# Editing a minibinder against a Paenibacillus DUF1934 protein

The starting design, a 66-residue minibinder with three helices, lay against the strands and loops of a DUF1934 domain-containing protein from Paenibacillus. All structures and effects described here were computed, and none was confirmed by experiment.

Target: MNHKQHVWIEFDSTQDNEKVSQQMAGEWYIKGKAFYITYEEQTEAGTIRHLLRYEPSELKVMRKGALESEQIYRMHERRQGYYDNRIVKLELQAYTHQLAIRDQYDQVVLGLPSKLPFSLIWEYDLFVGEQATGRFKLRLLLKEATK

Starting design: MSDADLKKMSMRELQMLLAAVLEEIEEVKRRMERDGDSDEDEEELRELEKFAVRVFRILYMRQQNL

Folding the sequences together gives this model.
Amino acid sequence: MNHKQHVWIEFDSTQDNEKVSQQMAGEWYIKGKAFYITYEEQTEAGTIRHLLRYEPSELKVMRKGALESEQIYRMHERRQGYYDNRIVKLELQAYTHQLAIRDQYDQVVLGLPSKLPFSLIWEYDLFVGEQATGRFKLRLLLKEATK
Amino acid sequence: MSDADLKKMSMRELQMLLAAVLEEIEEVKRRMERDGDSDEDEEELRELEKFAVRVFRILYMRQQNL
Repeated sequence: MNHKQHVWIEFDSTQDNEKVSQQMAGEWYIKGKAFYITYEEQTEAGTIRHLLRYEPSELKVMRKGALESEQIYRMHERRQGYYDNRIVKLELQAYTHQLAIRDQYDQVVLGLPSKLPFSLIWEYDLFVGEQATGRFKLRLLLKEATK
Repeated sequence: MSDADLKKMSMRELQMLLAAVLEEIEEVKRRMERDGDSDEDEEELRELEKFAVRVFRILYMRQQNL
């Protein structure tokens, strides 16, 4: 039985020179060789359910609901994904420059983190066909949801 | 249309705009295949593709992009 832990998630994104910061509540659990993060986003078009699966050297990000998408991130690989907003479906590619877990002391974790808090960090170039869309750097800080 | 104007649009309006721009790109491509490439068509295609990327990037950034 996988023990799901309630977490606060601090999301930071730098997109070229534009920074976005958000906070949300979610769940974190370890299953097999991976951990998973789940949370929901409410939008004008409806709910988007997010599922992130991390194992050493690979992050998979899935979204379902008002937006459907999947993207795999692996260090120094250009990986295929898709983006479907129910009106337009696009094939995307992401080339990953960085993928790391850092513990509360800002030290790299080589496997899976065993406790909170920790940060998941990745940086990639995004492509639509052959067209470069931008460079994205993301950080999720997961913290224990007290009480 | 400026990035500021695009950022004021709703998610649905941006989605419809992107769909319309992508359809126009396909029409230009069909015209080029039918009639041969011209400098004017190539420049139009490049401008449309840049605009599509701008619209998509705003859509992508508006959602929690991971």

The binder's second helix rested on the target loop bearing Asn85, Ile87 and Val88. From the third helix, Phe56 and Tyr60 met a largely hydrophobic patch including target Tyr83, Leu90, Leu92, Leu126, Val128 and Phe136, while Arg57 formed a salt bridge with target Asp16. The binder's tail, Gln63 to Leu66, reached toward target Phe11, Tyr39 and Trp122. This design was the first running best.

## Phe56Leu/Asn65Thr

Phe56Leu/Asn65Thr was predicted to impair binding. Binder Phe56 had packed against target Tyr83, Leu90, Leu92, Val128 and Thr133, whereas Asn65 only grazed the target. The design could not be placed reliably, so loss of the ring was a plausible but unproven cause.

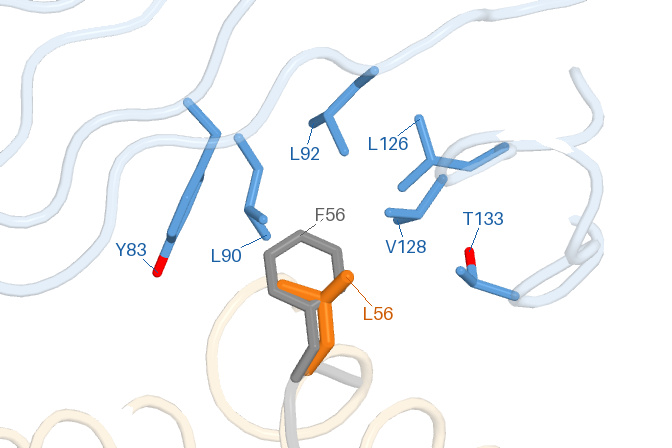
Phe56Leu near target Tyr83, Leu90 and Leu92, with the old side chain gray, the new one orange and target residues blue. Each close-up shows one of several predicted models, with close polar atoms joined by dashes; the discussion ignores those that don't recur across predictions.

## Ser10Gln/Ala19Trp

Ser10Gln/Ala19Trp was expected to leave affinity about the same. Binder Trp19 packed on target Ile87 and Val88, which alanine had only brushed, while position 10 stayed marginal. The added contact brought no evident gain, and the starting design was kept.

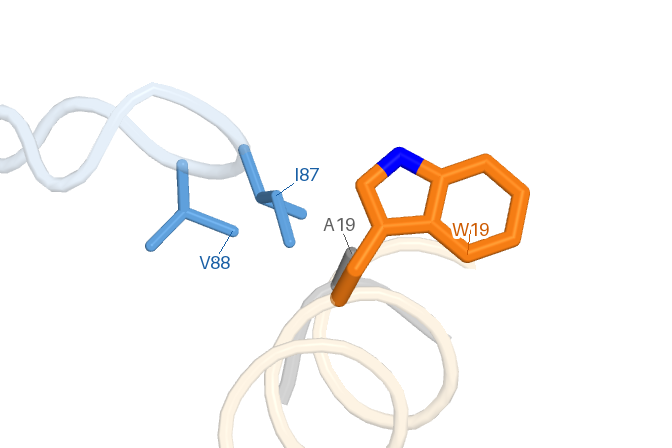
Ala19Trp beside target Ile87 and Val88.

## Gln15Tyr/Arg57Phe

Gln15Tyr/Arg57Phe was computed to be unfavorable, and no dependable pose emerged. Phenylalanine could not reproduce Arg57's salt bridge with target Asp16, and tyrosine may have crowded target Asn85 and Ile87, where binder Gln15 had rested.

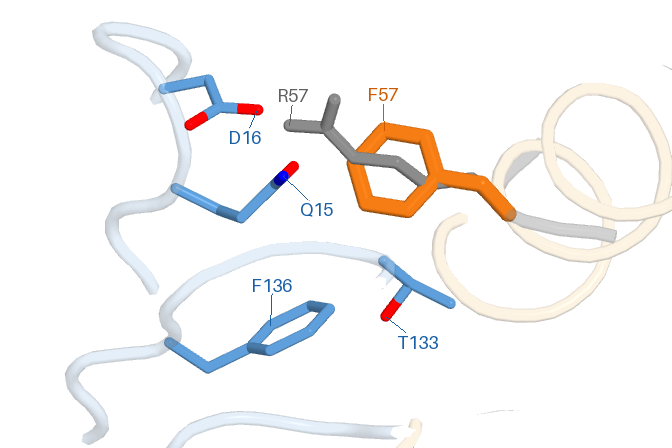
Arg57Phe near target Gln15, Asp16 and Thr133.

## Leu59Val/Gln64Glu

Predicted binding changed little with Leu59Val/Gln64Glu. Binder position 64 traded hydrogen bonds to target Gln22 and Tyr39 for a salt bridge with target Arg63, perhaps an even exchange. Position 59 remained peripheral, and binder Lys7 lost its salt bridge with target Glu18.

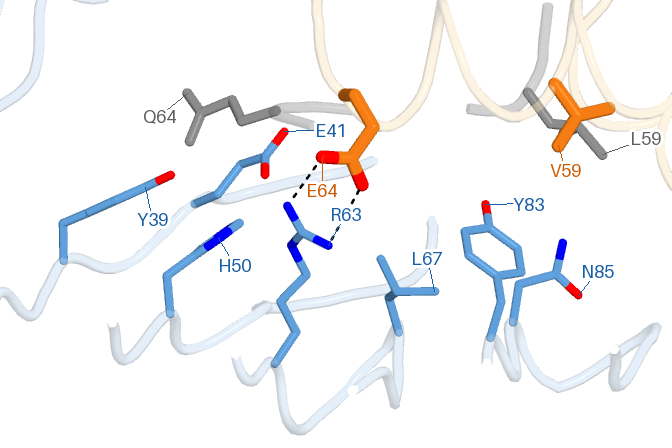
Gln64Glu and Leu59Val with target Tyr39, Arg63 and Tyr83.

## Phe56Tyr/Leu66Met

Phe56Tyr/Leu66Met was expected to reduce affinity sharply, and its placement was uncertain. The first edit added a hydroxyl to a ring with mostly nonpolar neighbors. The second replaced the branched leucine that had packed on target Phe11, Val61 and Trp122. Either could have been responsible.

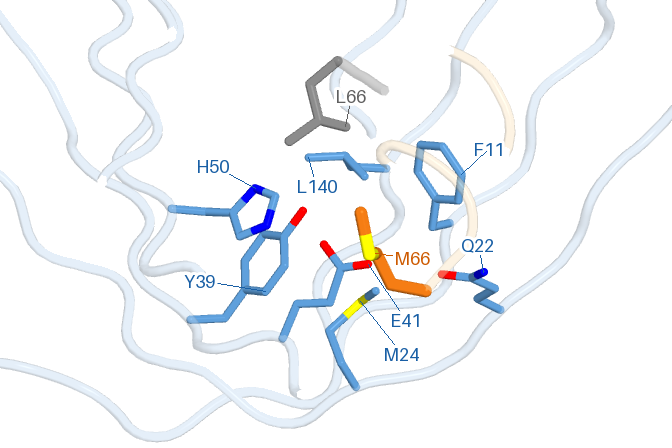
Leu66Met near target Phe11, Met24 and Tyr39, with the variant laid onto the earlier design's pose.

## Val53Ile/Asn65Ser

Val53Ile/Asn65Ser was computed to be neutral. Binder Ile53 reached target Val128 as well as Gln131 and Thr133, and Ser65 made a backbone hydrogen bond to target Gln22. Neither edit was carried forward.

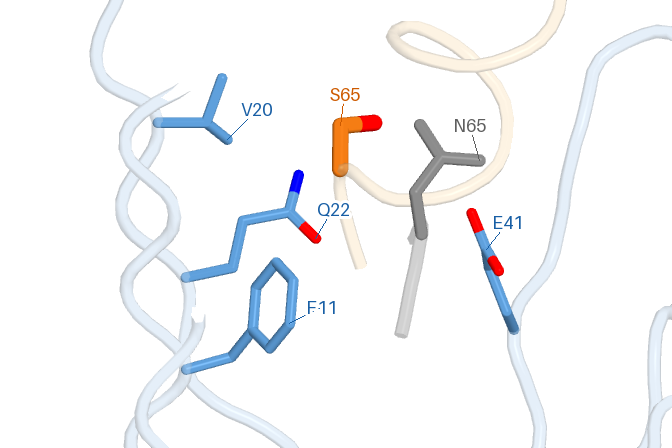
Asn65Ser near target Phe11, Val20 and Gln22, with the old binder laid onto the new pose.

## Arg12Phe/Leu18Val

Arg12Phe/Leu18Val had no clear effect on predicted binding. Binder Phe12 gained packing on target Ile87, and Val18 still touched target Val88, but binder Leu22 lost its contact with that valine. The gain and loss may have offset each other.

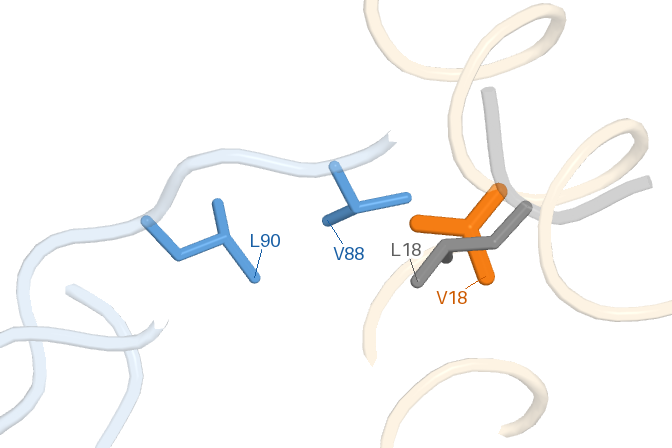
Leu18Val beside target Val88 and Leu90.

## Arg12Glu/Val53Ile/Phe56His

Arg12Glu/Val53Ile/Phe56His was predicted to impair binding severely and yielded no trustworthy pose. Binder Arg12 had made no stable contact, and Ile53 had been tolerated earlier. Suspicion therefore fell on the polar histidine facing target Leu90, Leu92 and Val128, although the charge reversal could have contributed.

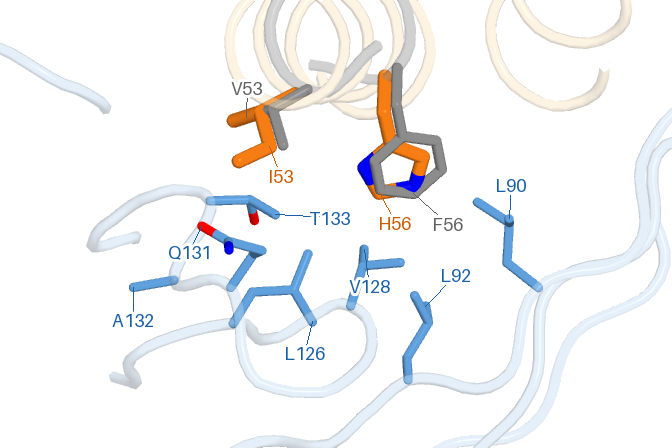
Phe56His and Val53Ile near target Leu90, Leu92, Val128 and Gln131.

## Phe56Val/Gln64Leu

A reduction in affinity was expected for Phe56Val/Gln64Leu. Binder Val56 reached only target Leu90 and Val128, giving up Tyr83, Leu92 and Thr133. Leu64 packed on target Arg63 but lacked glutamine's hydrogen bonds. The design thus lost both nonpolar coverage and polar contacts.

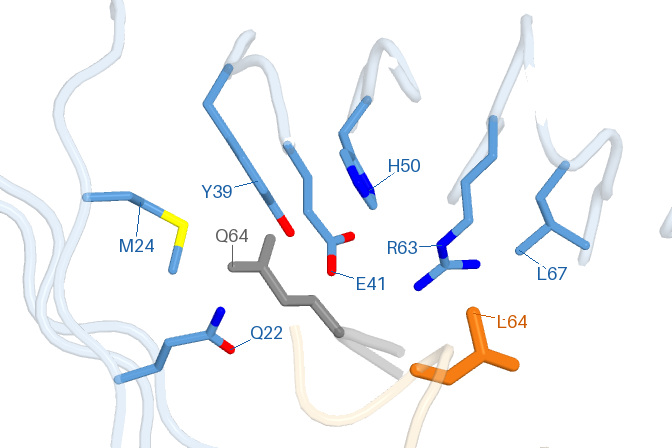
Gln64Leu near target Gln22, Tyr39 and Arg63.

## Ser38Thr/Tyr60Met

Ser38Thr/Tyr60Met left predicted binding essentially unchanged. Binder Met60 kept the packing on target Leu126 and Phe136 but lost Tyr83 and the hydrogen bond to Tyr124, while position 38 made no lasting contact. Nonpolar packing was apparently enough to match tyrosine here.

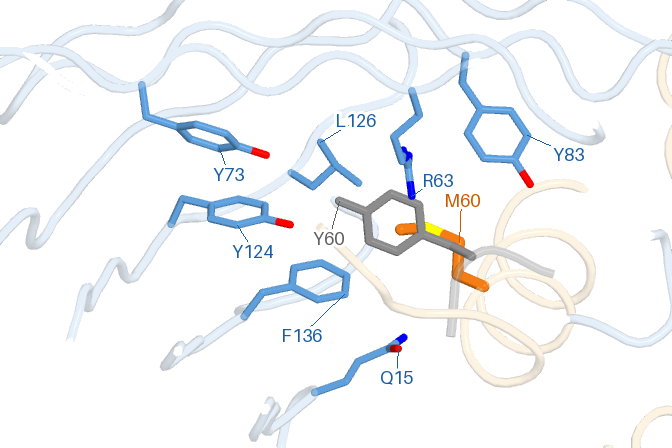
Tyr60Met among target Tyr83, Tyr124, Leu126 and Phe136.

## Gln63Ser/Leu66Ala

Gln63Ser/Leu66Ala was computed to make little difference. Binder Ala66 gave up leucine's packing and the backbone hydrogen bond to target Tyr73. Binder Ser63 hydrogen-bonded to target Arg63 instead of Tyr83, and binder Arg57 gained a bond to the backbone of target Thr133, which possibly compensated. The starting design remained the running best.

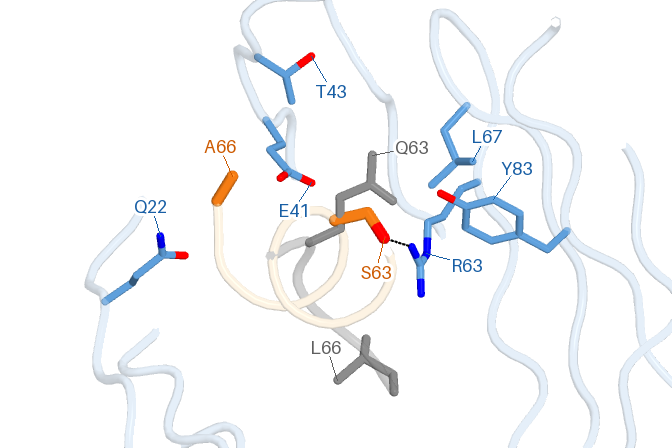
Leu66Ala and Gln63Ser near target Gln22, Arg63 and Tyr83, with the old binder laid onto the new pose.

## Val53Ala/Arg57Lys/Tyr60Trp

Val53Ala/Arg57Lys/Tyr60Trp was predicted to improve binding greatly and became the running best. Binder Trp60 kept tyrosine's contacts, including the hydrogen bond to target Tyr124, and extended to target Leu92. Ala53 retained only target Gln131, and Lys57 packed on target Thr133 without the salt bridge. Binder Leu22 also reached target Leu90. The larger indole probably filled the patch better, but no edit was tested alone.

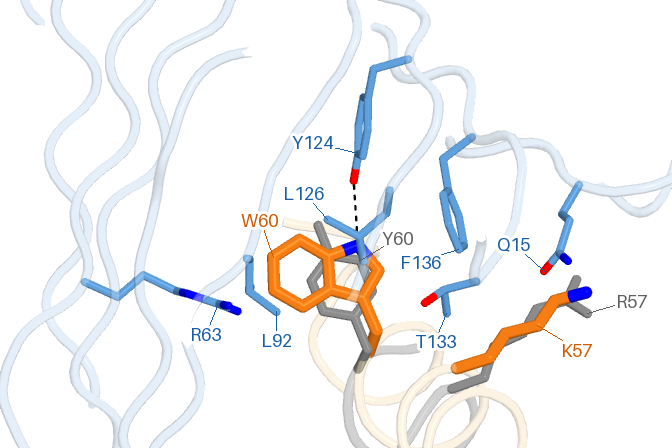
Tyr60Trp and Arg57Lys with target Leu92, Tyr124, Thr133 and Phe136.

## Leu18Val/Lys57Thr/Gln64Met

Leu18Val/Lys57Thr/Gln64Met was computed to be strongly unfavorable. Binder Val18 still met target Val88, and Thr57 hydrogen-bonded to the backbone of target Thr133 but carried no charge. Met64 packed on target Phe11, Gln22, Met24 and Glu41 without glutamine's hydrogen bonds, so it may have covered polar groups while leaving them unsatisfied.

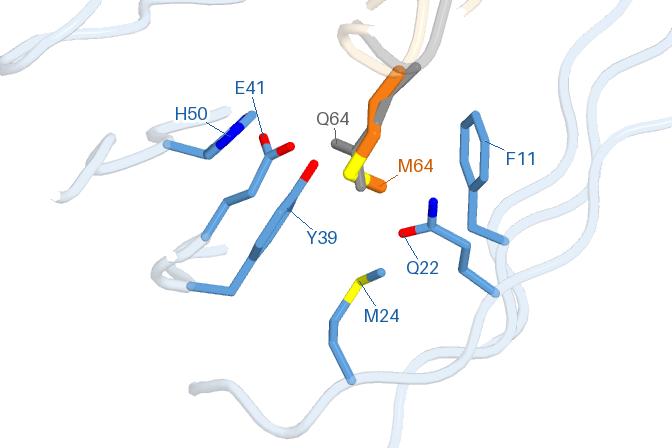
Gln64Met among target Phe11, Gln22, Met24 and Glu41.

## Phe56Tyr/Gln64Gly

Phe56Tyr/Gln64Gly was expected to reduce affinity substantially. Binder Tyr56 kept the same neighbors as phenylalanine, so any cost of its hydroxyl was not visible in the contacts. Gly64 lost the hydrogen bonds to target Gln22 and Tyr39, and binder Leu22 and Leu66 lost target Val88 and Leu138, respectively.

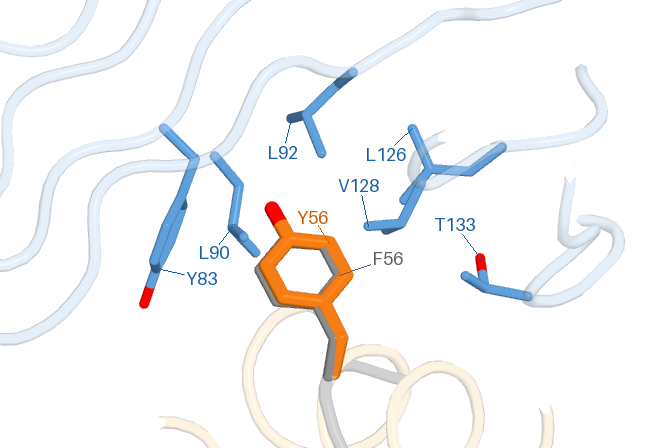
Phe56Tyr among target Tyr83, Leu90, Leu92 and Val128.

## Trp60Tyr/Leu66Met

A large impairment of binding was predicted for Trp60Tyr/Leu66Met. Binder Tyr60 kept the hydrogen bond to target Tyr124 but no longer packed on Tyr83 or Leu92. Met66 left the site around target Phe11, Val61 and Trp122 for Tyr39, and binder Gln64 lost its hydrogen bonds. Both the smaller ring and the shifted tail probably mattered.

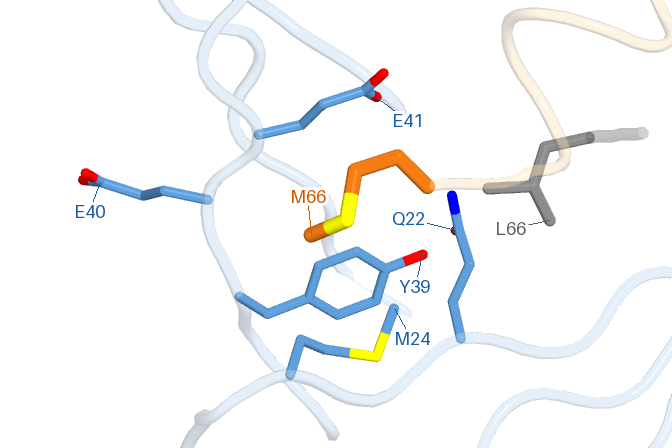
Leu66Met near target Gln22, Met24 and Tyr39, with the old binder laid onto the new pose.

## Gln15Thr/Asn65Ala

Gln15Thr/Asn65Ala was expected to enhance affinity and became the running best. Binder Thr15 hydrogen-bonded to target Asn85 while still packing on Ile87. Ala65 lost target Ser13 and Leu138 but kept Phe136 and the backbone hydrogen bond to Tyr124. Binder Met61 gained target Ser13, Thr14 and Val20, perhaps because alanine left it room.

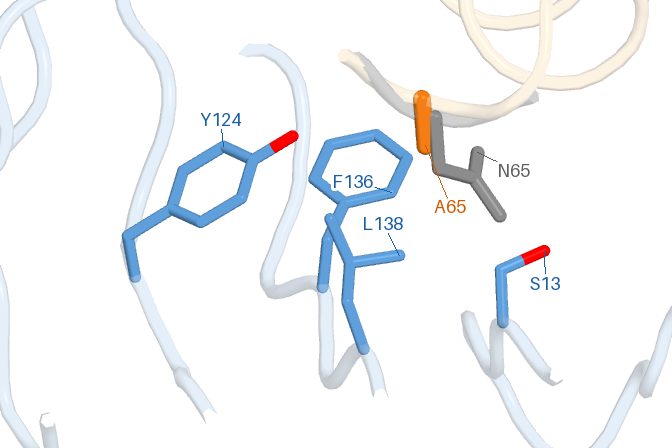
Asn65Ala near target Ser13, Tyr124, Phe136 and Leu138.

## Leu59Ile/Gln64Gly

Leu59Ile/Gln64Gly was computed to be roughly neutral and was not kept. Binder position 59 still only skimmed target Tyr83, and Gly64 again gave up the hydrogen bonds to target Gln22 and Tyr39. This tolerance pointed to Tyr56 as the likelier liability in Phe56Tyr/Gln64Gly, although the backgrounds differed.

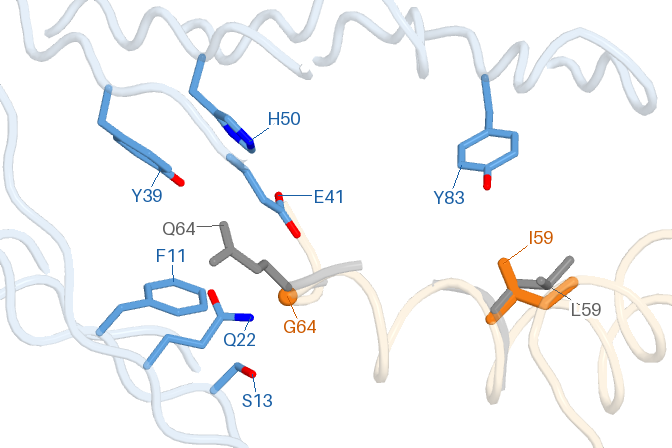
Gln64Gly and Leu59Ile with target Phe11, Gln22, Tyr39 and Tyr83.

## The final design and the target's preferences

The best design overall carried Gln15Thr/Val53Ala/Arg57Lys/Tyr60Trp/Asn65Ala. It was predicted to bind far better than the start, with a confidently modelled interface.

Final design: MSDADLKKMSMRELTMLLAAVLEEIEEVKRRMERDGDSDEDEEELRELEKFAARVFKILWMRQQAL

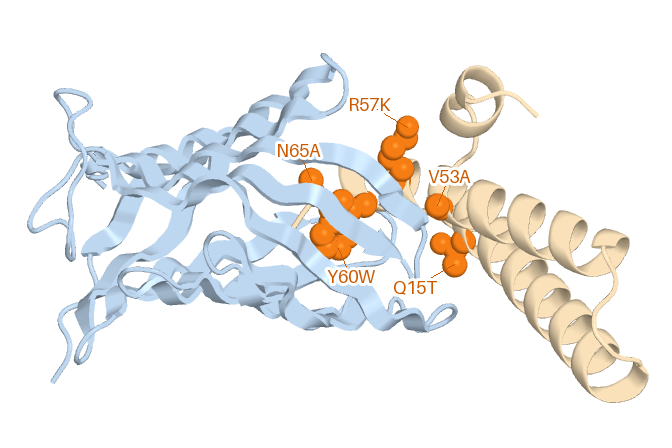
The final complex, with the target pale blue, the binder pale orange and side chains that differ from the start as orange spheres.

The predictions favored Phe56 and Trp60 on the binder's third helix, covering the hydrophobic patch around target Tyr83, Leu92 and Leu126, with the tryptophan also hydrogen-bonding to Tyr124. Every design with a smaller or more polar residue at 56 fared worse, though always alongside other edits.

Around this core, they favored a short polar residue at binder position 15 for target Asn85, small residues at 53 and 65, and a positive charge at 57, where lysine paired with target Asp16 in the final model. Binder Met61 and Leu66 supplied further packing, and Leu18 and Leu22 held target Val88.

The predictions argued against methionine at binder position 66 and against leucine or methionine at 64, although designs with Ala66, Glu64 or Gly64 were tolerated. Added aromatic bulk at 12 or 19, against the target's Ile87 loop, brought no computed benefit.